A nanobody against a MerR family regulator

A histidine stands on a helix of the target, a bacterial MerR family transcriptional regulator, offering a ring that can both pack against other side chains and form hydrogen bonds. The helical surface around it mixes charged, polar and hydrophobic residues. All structures and binding effects described here are computed, not measured.

Target sequence: MPYNNFSTEKEDQYAQEAKERWGNTEAYKQSQERYGKLTKAEKEEMKVDADIWMKHVASQMLHGATSAIMQELIAQHYNSLRAFYEPNLEMYRGLAEMYVADTRFKAYYEKYAVGLAQVMHDAMLHYVDTRTAKK

Starting nanobody: QVQLQESGGGLVQAGGSLRLSCAASGSILSNLVMGWYRQAPGKLRELVAAILPDGAAIYADSVKGRFTISRDNAKNTVYLQMNSLKAEDTAVYYCNAKQTTEYTYEKYWGQGTQVTVSS

Structure prediction before any mutation:
Amino acid sequence: MPYNNFSTEKEDQYAQEAKERWGNTEAYKQSQERYGKLTKAEKEEMKVDADIWMKHVASQMLHGATSAIMQELIAQHYNSLRAFYEPNLEMYRGLAEMYVADTRFKAYYEKYAVGLAQVMHDAMLHYVDTRTAKK
Amino acid sequence: QVQLQESGGGLVQAGGSLRLSCAASGSILSNLVMGWYRQAPGKLRELVAAILPDGAAIYADSVKGRFTISRDNAKNTVYLQMNSLKAEDTAVYYCNAKQTTEYTYEKYWGQGTQVTVSS
Repeated sequence: MPYNNFSTEKEDQYAQEAKERWGNTEAYKQSQERYGKLTKAEKEEMKVDADIWMKHVASQMLHGATSAIMQELIAQHYNSLRAFYEPNLEMYRGLAEMYVADTRFKAYYEKYAVGLAQVMHDAMLHYVDTRTAKK
Repeated sequence: QVQLQESGGGLVQAGGSLRLSCAASGSILSNLVMGWYRQAPGKLRELVAAILPDGAAIYADSVKGRFTISRDNAKNTVYLQMNSLKAEDTAVYYCNAKQTTEYTYEKYWGQGTQVTVSS
């Protein structure tokens, strides 16, 4: 089933993973509040936006995880988290690790393209590394 | 800070063709995605087609083979060529644009243009 129907497995799994990894964090509380306030129309728009983004990143993955286009797409992905909570780089690294470690998240990305979960992981880590290396 | 200007809607016979245009202006970034959505009365707004900055196109299943989206990057203008129109294509068509920075995800909508397909 598509991830962006929110009885959907992906949104439930992500919220559950955030709870297990971050517990009583502001991010988890924010995600419960922000998602719960969305109208049916807003949830459908997010579903469509996510699908477009997934197809976009799949179409560009052969350029490599550190390419300019991939990093622009990852910046869009990072920013999209604000619909749920306010992200930071440490949290984003944790998400990247989850995409390859959790077979459910991995399988979801692999539906769009073979190897997409690994590309996401590598691109997200590059995004984080280039911003933390400056310190 | 991005403005969208649509044109090209109207009344057309079933089986006919129509071409929509949407020009984007303002503070445009290289990651701008443009597209078309439509909304019939009592329905949720749905994606029709989108075109990525590199020209890759995405289509709803209901329009594949009949509609073509294209983009003139020099003018930041997207076109929707609609062929073999059917009554179920009747809707208000909205231009949409999306772009992002590290800190802001921006979405923009046109005012909509009516497409009416008479049977």

Numbering runs sequentially along each chain, without an antibody scheme. At the start, the binder's framework covers the target's Val48 and Ile52, its CDR2 loop meets the histidine, His56, and its CDR3 loop spans target residues from Glu45 to Arg131. Each candidate is made from the best binder so far, called the reference, and compared with it.

The first candidate has histidine in place of Leu52, leucine in place of Thr100, glutamine in place of Glu102 and methionine in place of Tyr105. The old residues touch the target's His56, Gln76 and Asn79, Arg131, and Asn79, respectively. With these changes, the binder is predicted to fall far short of the reference. No reliable pose emerges, so contacts cannot explain the loss.

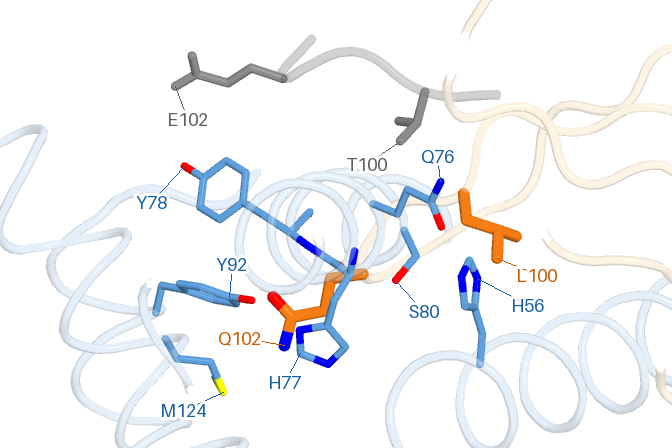
Glutamine for Glu102 and leucine for Thr100 (old side chains gray, new orange), overlaid on the earlier pose with target residues in blue, including Gln76, His77 and Tyr78. Throughout, dashed lines are the polar contacts of just the one model drawn; the text follows the consensus of the predictions, so the two can differ.

Next come serine in place of Ile28 and phenylalanine in place of Ala56, neither of which has a stable target partner. The pair likely favors complex formation and is carried forward. Ser28 makes no lasting contact, whereas Phe56 lies against the target's Lys55 and Ser59. The ring probably supplies the gain by covering unused helix surface, though CDR3 also acquires backbone hydrogen bonds.

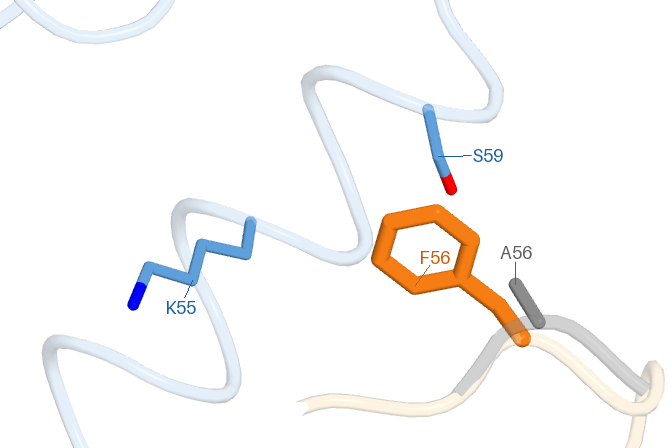
Phenylalanine for Ala56, with the target's Lys55 and Ser59.

Another candidate puts glycine in place of Val33, tyrosine in place of Asp54 and valine in place of Tyr103. Asp54 hydrogen-bonds to the target's His56 and Gln60, while the others graze its Ile52 and Asn79. Here the changes lower predicted binding. Tyr54 reaches the target's Ile69 and Glu72 instead, and Gly33 loses contact. The new partners may not repay the loss of the aspartate's bonds.

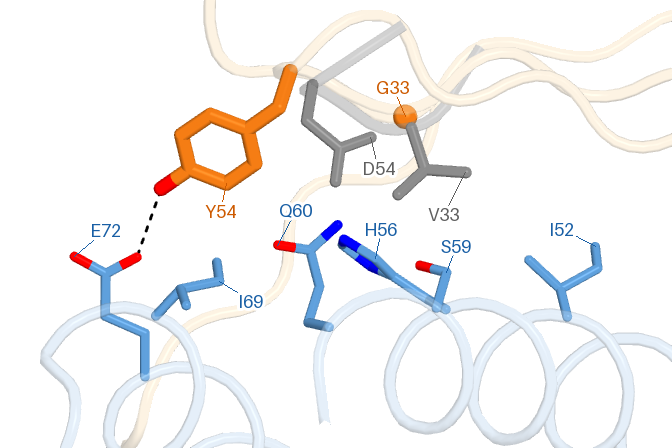
Tyrosine for Asp54 and glycine for Val33, with the target's Ile52, His56, Ile69 and Glu72.

Threonine in place of Ala57 comes with isoleucine in place of Thr100 and arginine in place of Lys107. Ala57 has no regular partner, Thr100 meets the target's Gln76, and Lys107 pairs with its Glu45. Introducing these changes raises predicted affinity, making this the reference. Thr57 stays clear, Ile100 keeps the threonine's contacts, and Arg107 forms salt bridges with the target's Glu45 and Asp49. Its broad guanidinium group, able to span acids a helical turn apart, plausibly contributes.

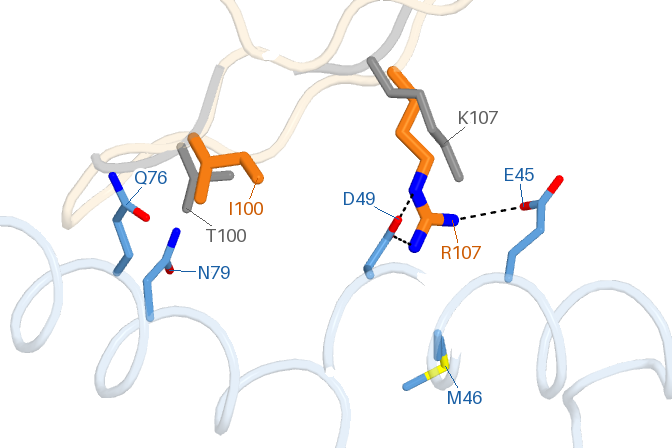
Isoleucine for Thr100 and arginine for Lys107, with the target's Glu45, Asp49 and Gln76.

The next changes are alanine in place of Leu52, valine in place of Ile58, isoleucine in place of Thr104 and asparagine in place of Tyr105. On the target, Leu52 and Ile58 together cover Ile52, Lys55 and His56, Thr104 makes a backbone hydrogen bond with Asn79, and Tyr105 now bonds to Asp49. If these are applied, binding is expected to go up, and all four are kept. Ala52 only brushes the target's His56, Val58 retains Lys55, Ile104 preserves the backbone bond, and Asn105 grazes Asn79. These sparser contacts do not explain the gain.

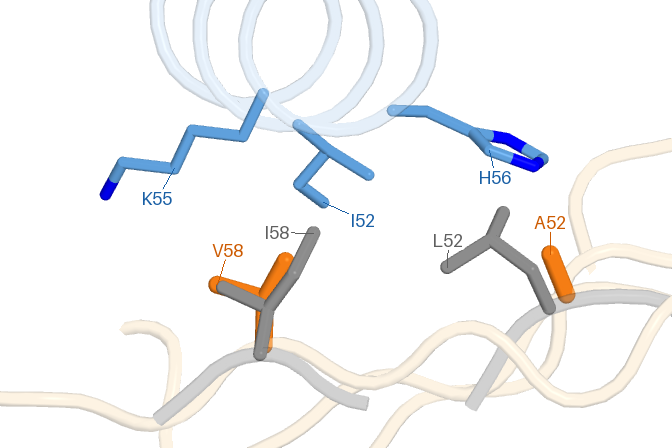
Valine for Ile58 and alanine for Leu52, with the target's Ile52, Lys55 and His56.

A further candidate has threonine in place of Asp54, valine in place of Phe56 and methionine in place of Glu102. Asp54 and Phe56 both contact the target's His56. Glu102 now rests against the target's Ala75 and Tyr127, with a hydrogen bond to Tyr127, a backbone bond to Arg82 and a salt bridge to Arg131. Should the binder carry these changes, its computed affinity will fall sharply. The pose is uncertain, though removing both carboxylates and the ring may weaken both loops at once.

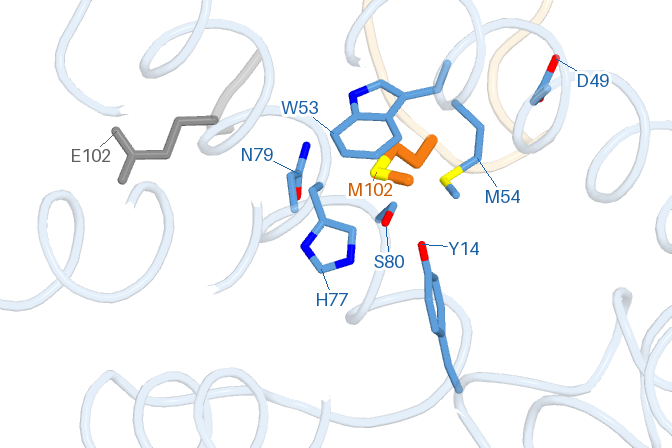
Methionine for Glu102, overlaid on the earlier pose with target residues including Trp53, His77 and Asn79.

Glycine in place of Asp54 is then combined with asparagine in place of Ile100 and tyrosine in place of Glu102. The old residues engage the target's His56, Gln76 and the Arg131 patch, respectively. With this set in place, the modelled binder greatly underperforms the reference. It shifts position, Gly54 and Tyr102 disengage, and Asn100 scarcely reaches the target's Gln76. Backbone bonds to the target's Asn79 also vanish, suggesting that the replaced side chains help hold CDR3 in register.

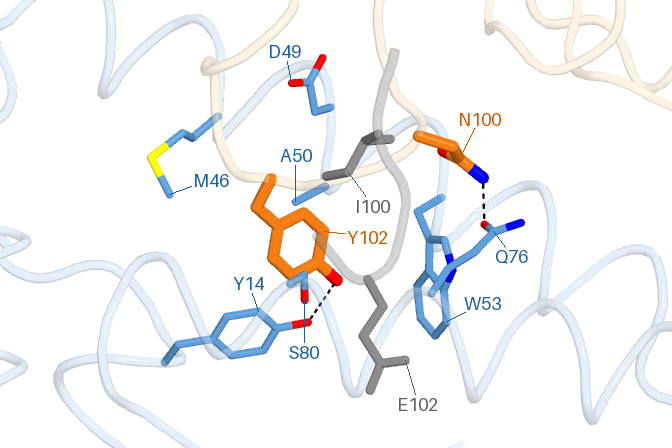
Tyrosine for Glu102 and asparagine for Ile100, with the old binder overlaid on the new pose and the target's Asp49, Trp53 and Gln76.

Next are histidine in place of Asp54, asparagine in place of Lys98, glutamine in place of Tyr103 and histidine in place of Ile104. On the target, Asp54 holds His56, Lys98 pairs with Asp49, and the others meet Asn79. These changes likely disfavor complex formation by a wide margin. His54 turns to the target's Ile69 and Glu72, and Asn98 reduces the salt bridge to a hydrogen bond. Contacts at binder positions 103 and 104 persist, so the first two changes seem the likelier causes.

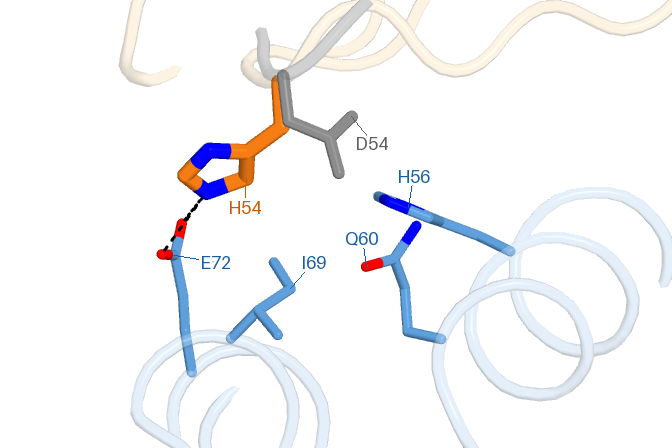
Histidine for Asp54, with the target's His56, Gln60, Ile69 and Glu72.

Another candidate carries glutamate in place of Asp54, tyrosine in place of Phe56, leucine in place of Glu102 and isoleucine in place of Arg107. The originals engage the target around His56, Arg131 and the Glu45 and Asp49 pair. Here the changes lower predicted binding steeply. There is no dependable pose to interpret, although leucine and isoleucine cannot form the salt bridges of the residues they replace.

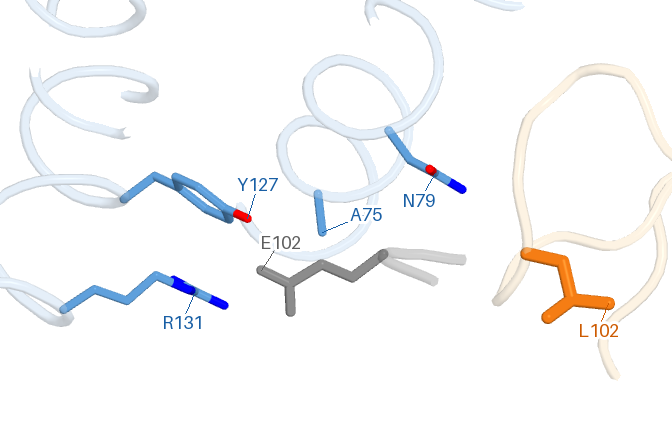
Leucine for Glu102, overlaid on the earlier pose with the target's Ala75, Asn79, Tyr127 and Arg131.

Tyrosine in place of Glu102 returns with tryptophan in place of Tyr103. The glutamate bonds to the target's Tyr127 and Arg131, while Tyr103 skims its Asn79. Introducing the pair lowers modelled affinity. The binder moves, and Trp103 settles against the target's Ser80 and Ala83, but Tyr102 finds no stable partner. The added packing apparently cannot replace the glutamate's polar network.

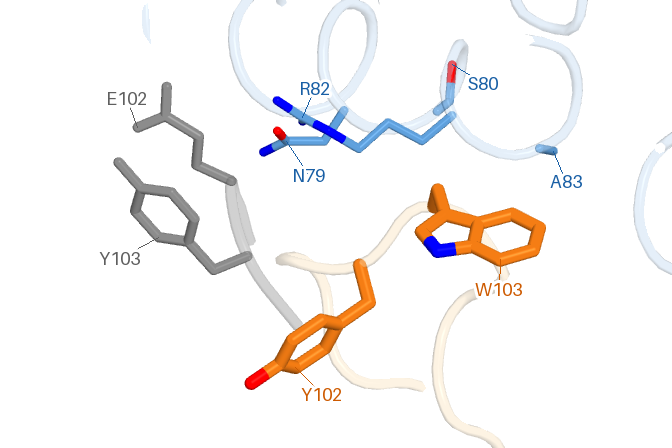
Tyrosine for Glu102 and tryptophan for Tyr103, with the old binder overlaid on the new pose and the target's Ser80, Arg82 and Ala83.

Then come isoleucine in place of Thr101, phenylalanine in place of Glu102 and valine in place of Ile104. Glu102 occupies the target's Arg131 patch, and the other two make backbone bonds with its Asn79. If these changes are applied, binding is predicted to go down. In an altered pose, Ile101 and Phe102 lose contact and Val104 meets the target's Ala83. Nonpolar side chains seem poorly matched to the polar patch the glutamate leaves.

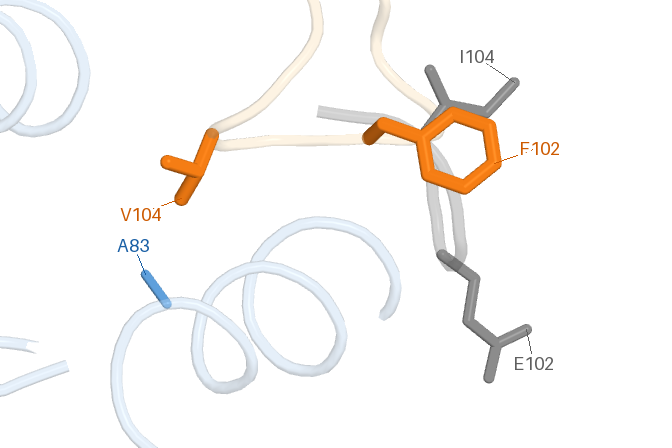
Phenylalanine for Glu102 and valine for Ile104, with the old binder overlaid on the new pose and the target's Ala83.

The following candidate has glutamine in place of Glu102, phenylalanine in place of Ile104, aspartate in place of Asn105 and glutamine in place of Arg107. On the target, Glu102 pairs with Arg131, Arg107 with Glu45 and Asp49, and the others meet Asn79. Should the binder carry this set, its affinity is expected to fall. The pose changes, leaving Phe104 and Asp105 unengaged. Gln102 merely brushes the target's Asn79, and Gln107 hydrogen-bonds to its Glu45. Neutral amides appear to be weak substitutes for these charges.

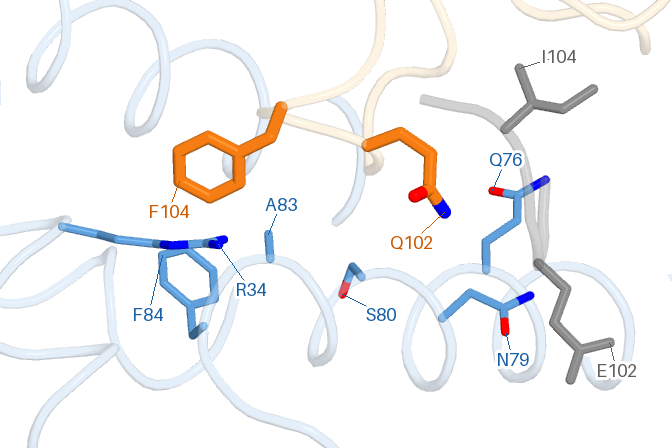
Glutamine for Glu102 and phenylalanine for Ile104, with the old binder overlaid on the new pose and the target's Gln76, Asn79 and Ala83.

Valine in place of Ala50 accompanies isoleucine in place of Thr101 and lysine in place of Arg107. The old residues respectively graze the target's Ile52, bond to Asn79, and bridge Glu45 and Asp49. Here the changes reduce computed binding. Val50 packs against the target's Ile52, but Ile101 loses the backbone bond, and Lys107 keeps the salt bridges without the arginine's packing. The binder's Tyr37 and Val58 also lose contacts, so the cost may be spread across the interface.

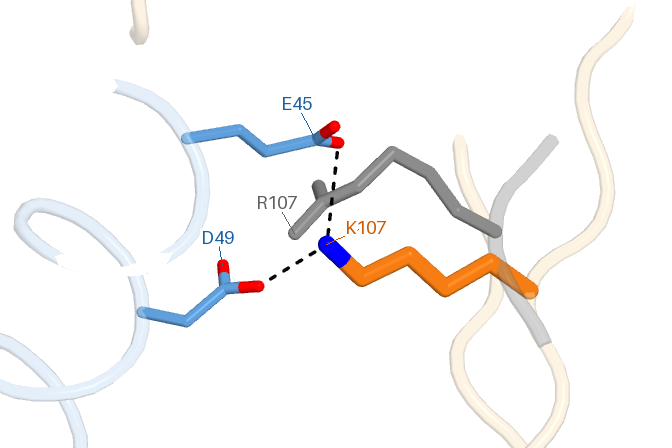
Lysine for Arg107, with the target's Glu45 and Asp49.

Glutamine in place of Asp54 joins tyrosine in place of Phe56 and asparagine in place of Ile100, at positions facing the target's His56, Lys55 and Gln76. Introducing them lowers predicted affinity. Tyr56 preserves the ring's contacts. Gln54 still touches the target's His56 but hydrogen-bonds to Glu72 instead, and Asn100 trades packing for a bond to the backbone of Gln76. Either exchange could account for the decline.

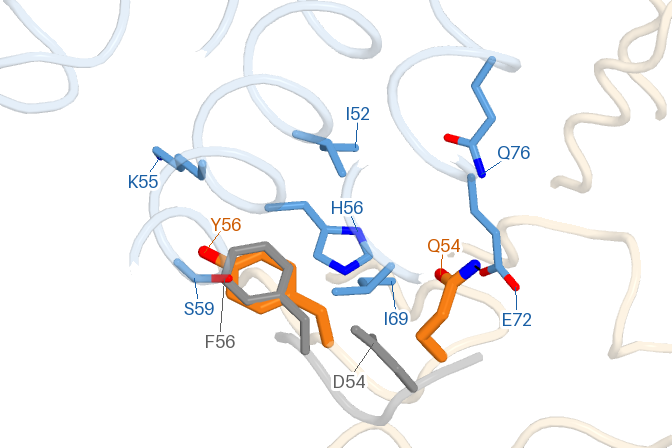
Tyrosine for Phe56 and glutamine for Asp54, with the target's Lys55, His56, Ser59 and Glu72.

Leucine in place of Ile100 is paired with threonine in place of Tyr103. Ile100 lies against the target's Gln76, and Tyr103 hardly reaches its Asn79. With both in place, the binder roughly matches the reference in predicted binding, and the reference stands. Leu100 keeps the packing and adds a backbone bond, while Thr103 remains peripheral, suggesting some latitude at both positions.

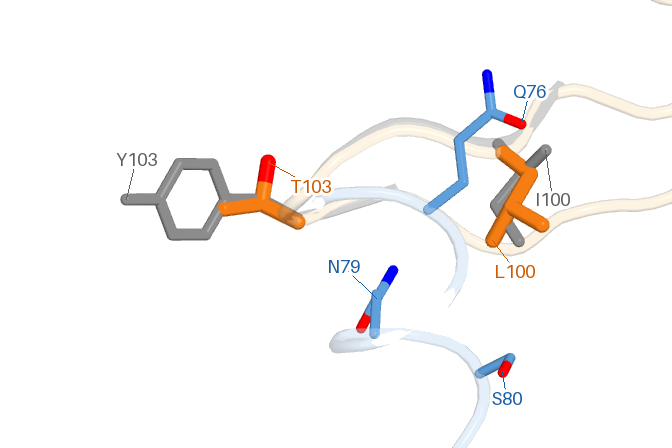
Leucine for Ile100 and threonine for Tyr103, with the target's Gln76, Asn79 and Ser80.

The best design overall is the fifth candidate, which has accumulated Ser28, Ala52, Phe56, Thr57, Val58, Ile100, Ile104, Asn105 and Arg107. It is predicted to bind far better than the starting nanobody, through a confidently modelled interface.

Final sequence: QVQLQESGGGLVQAGGSLRLSCAASGSSLSNLVMGWYRQAPGKLRELVAAIAPDGFTVYADSVKGRFTISRDNAKNTVYLQMNSLKAEDTAVYYCNAKQITEYINERYWGQGTQVTVSS

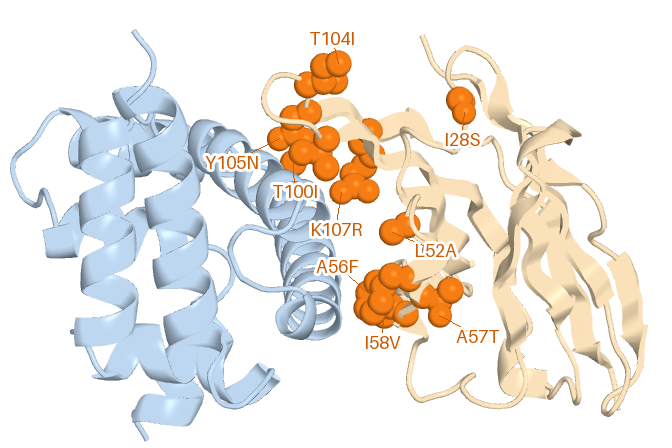
The whole final complex, target pale blue and binder pale orange, with side chains that differ from the start as orange spheres.

Because every change comes in company, preferences at single positions remain inferences. In CDR3, the predictions favor complementary charges: Glu102 for the target's Tyr127 and Arg131, and Lys98 and Arg107 for its acidic patch at Glu45 and Asp49. They also favor an aliphatic side chain at binder position 100 against the target's Gln76, and a loop shape that lets positions 101 and 104 make backbone bonds with its Asn79. In CDR2, they favor the short Asp54 at the target's His56 and an aromatic ring at position 56 over its Lys55 and Ser59, while the framework's Tyr37 and Leu47 cover the hydrophobic patch at the target's Val48 and Ile52. They weigh against neutralizing the CDR3 charges, especially at 102, and against longer side chains at 54 that give up the hydrogen bond to the histidine.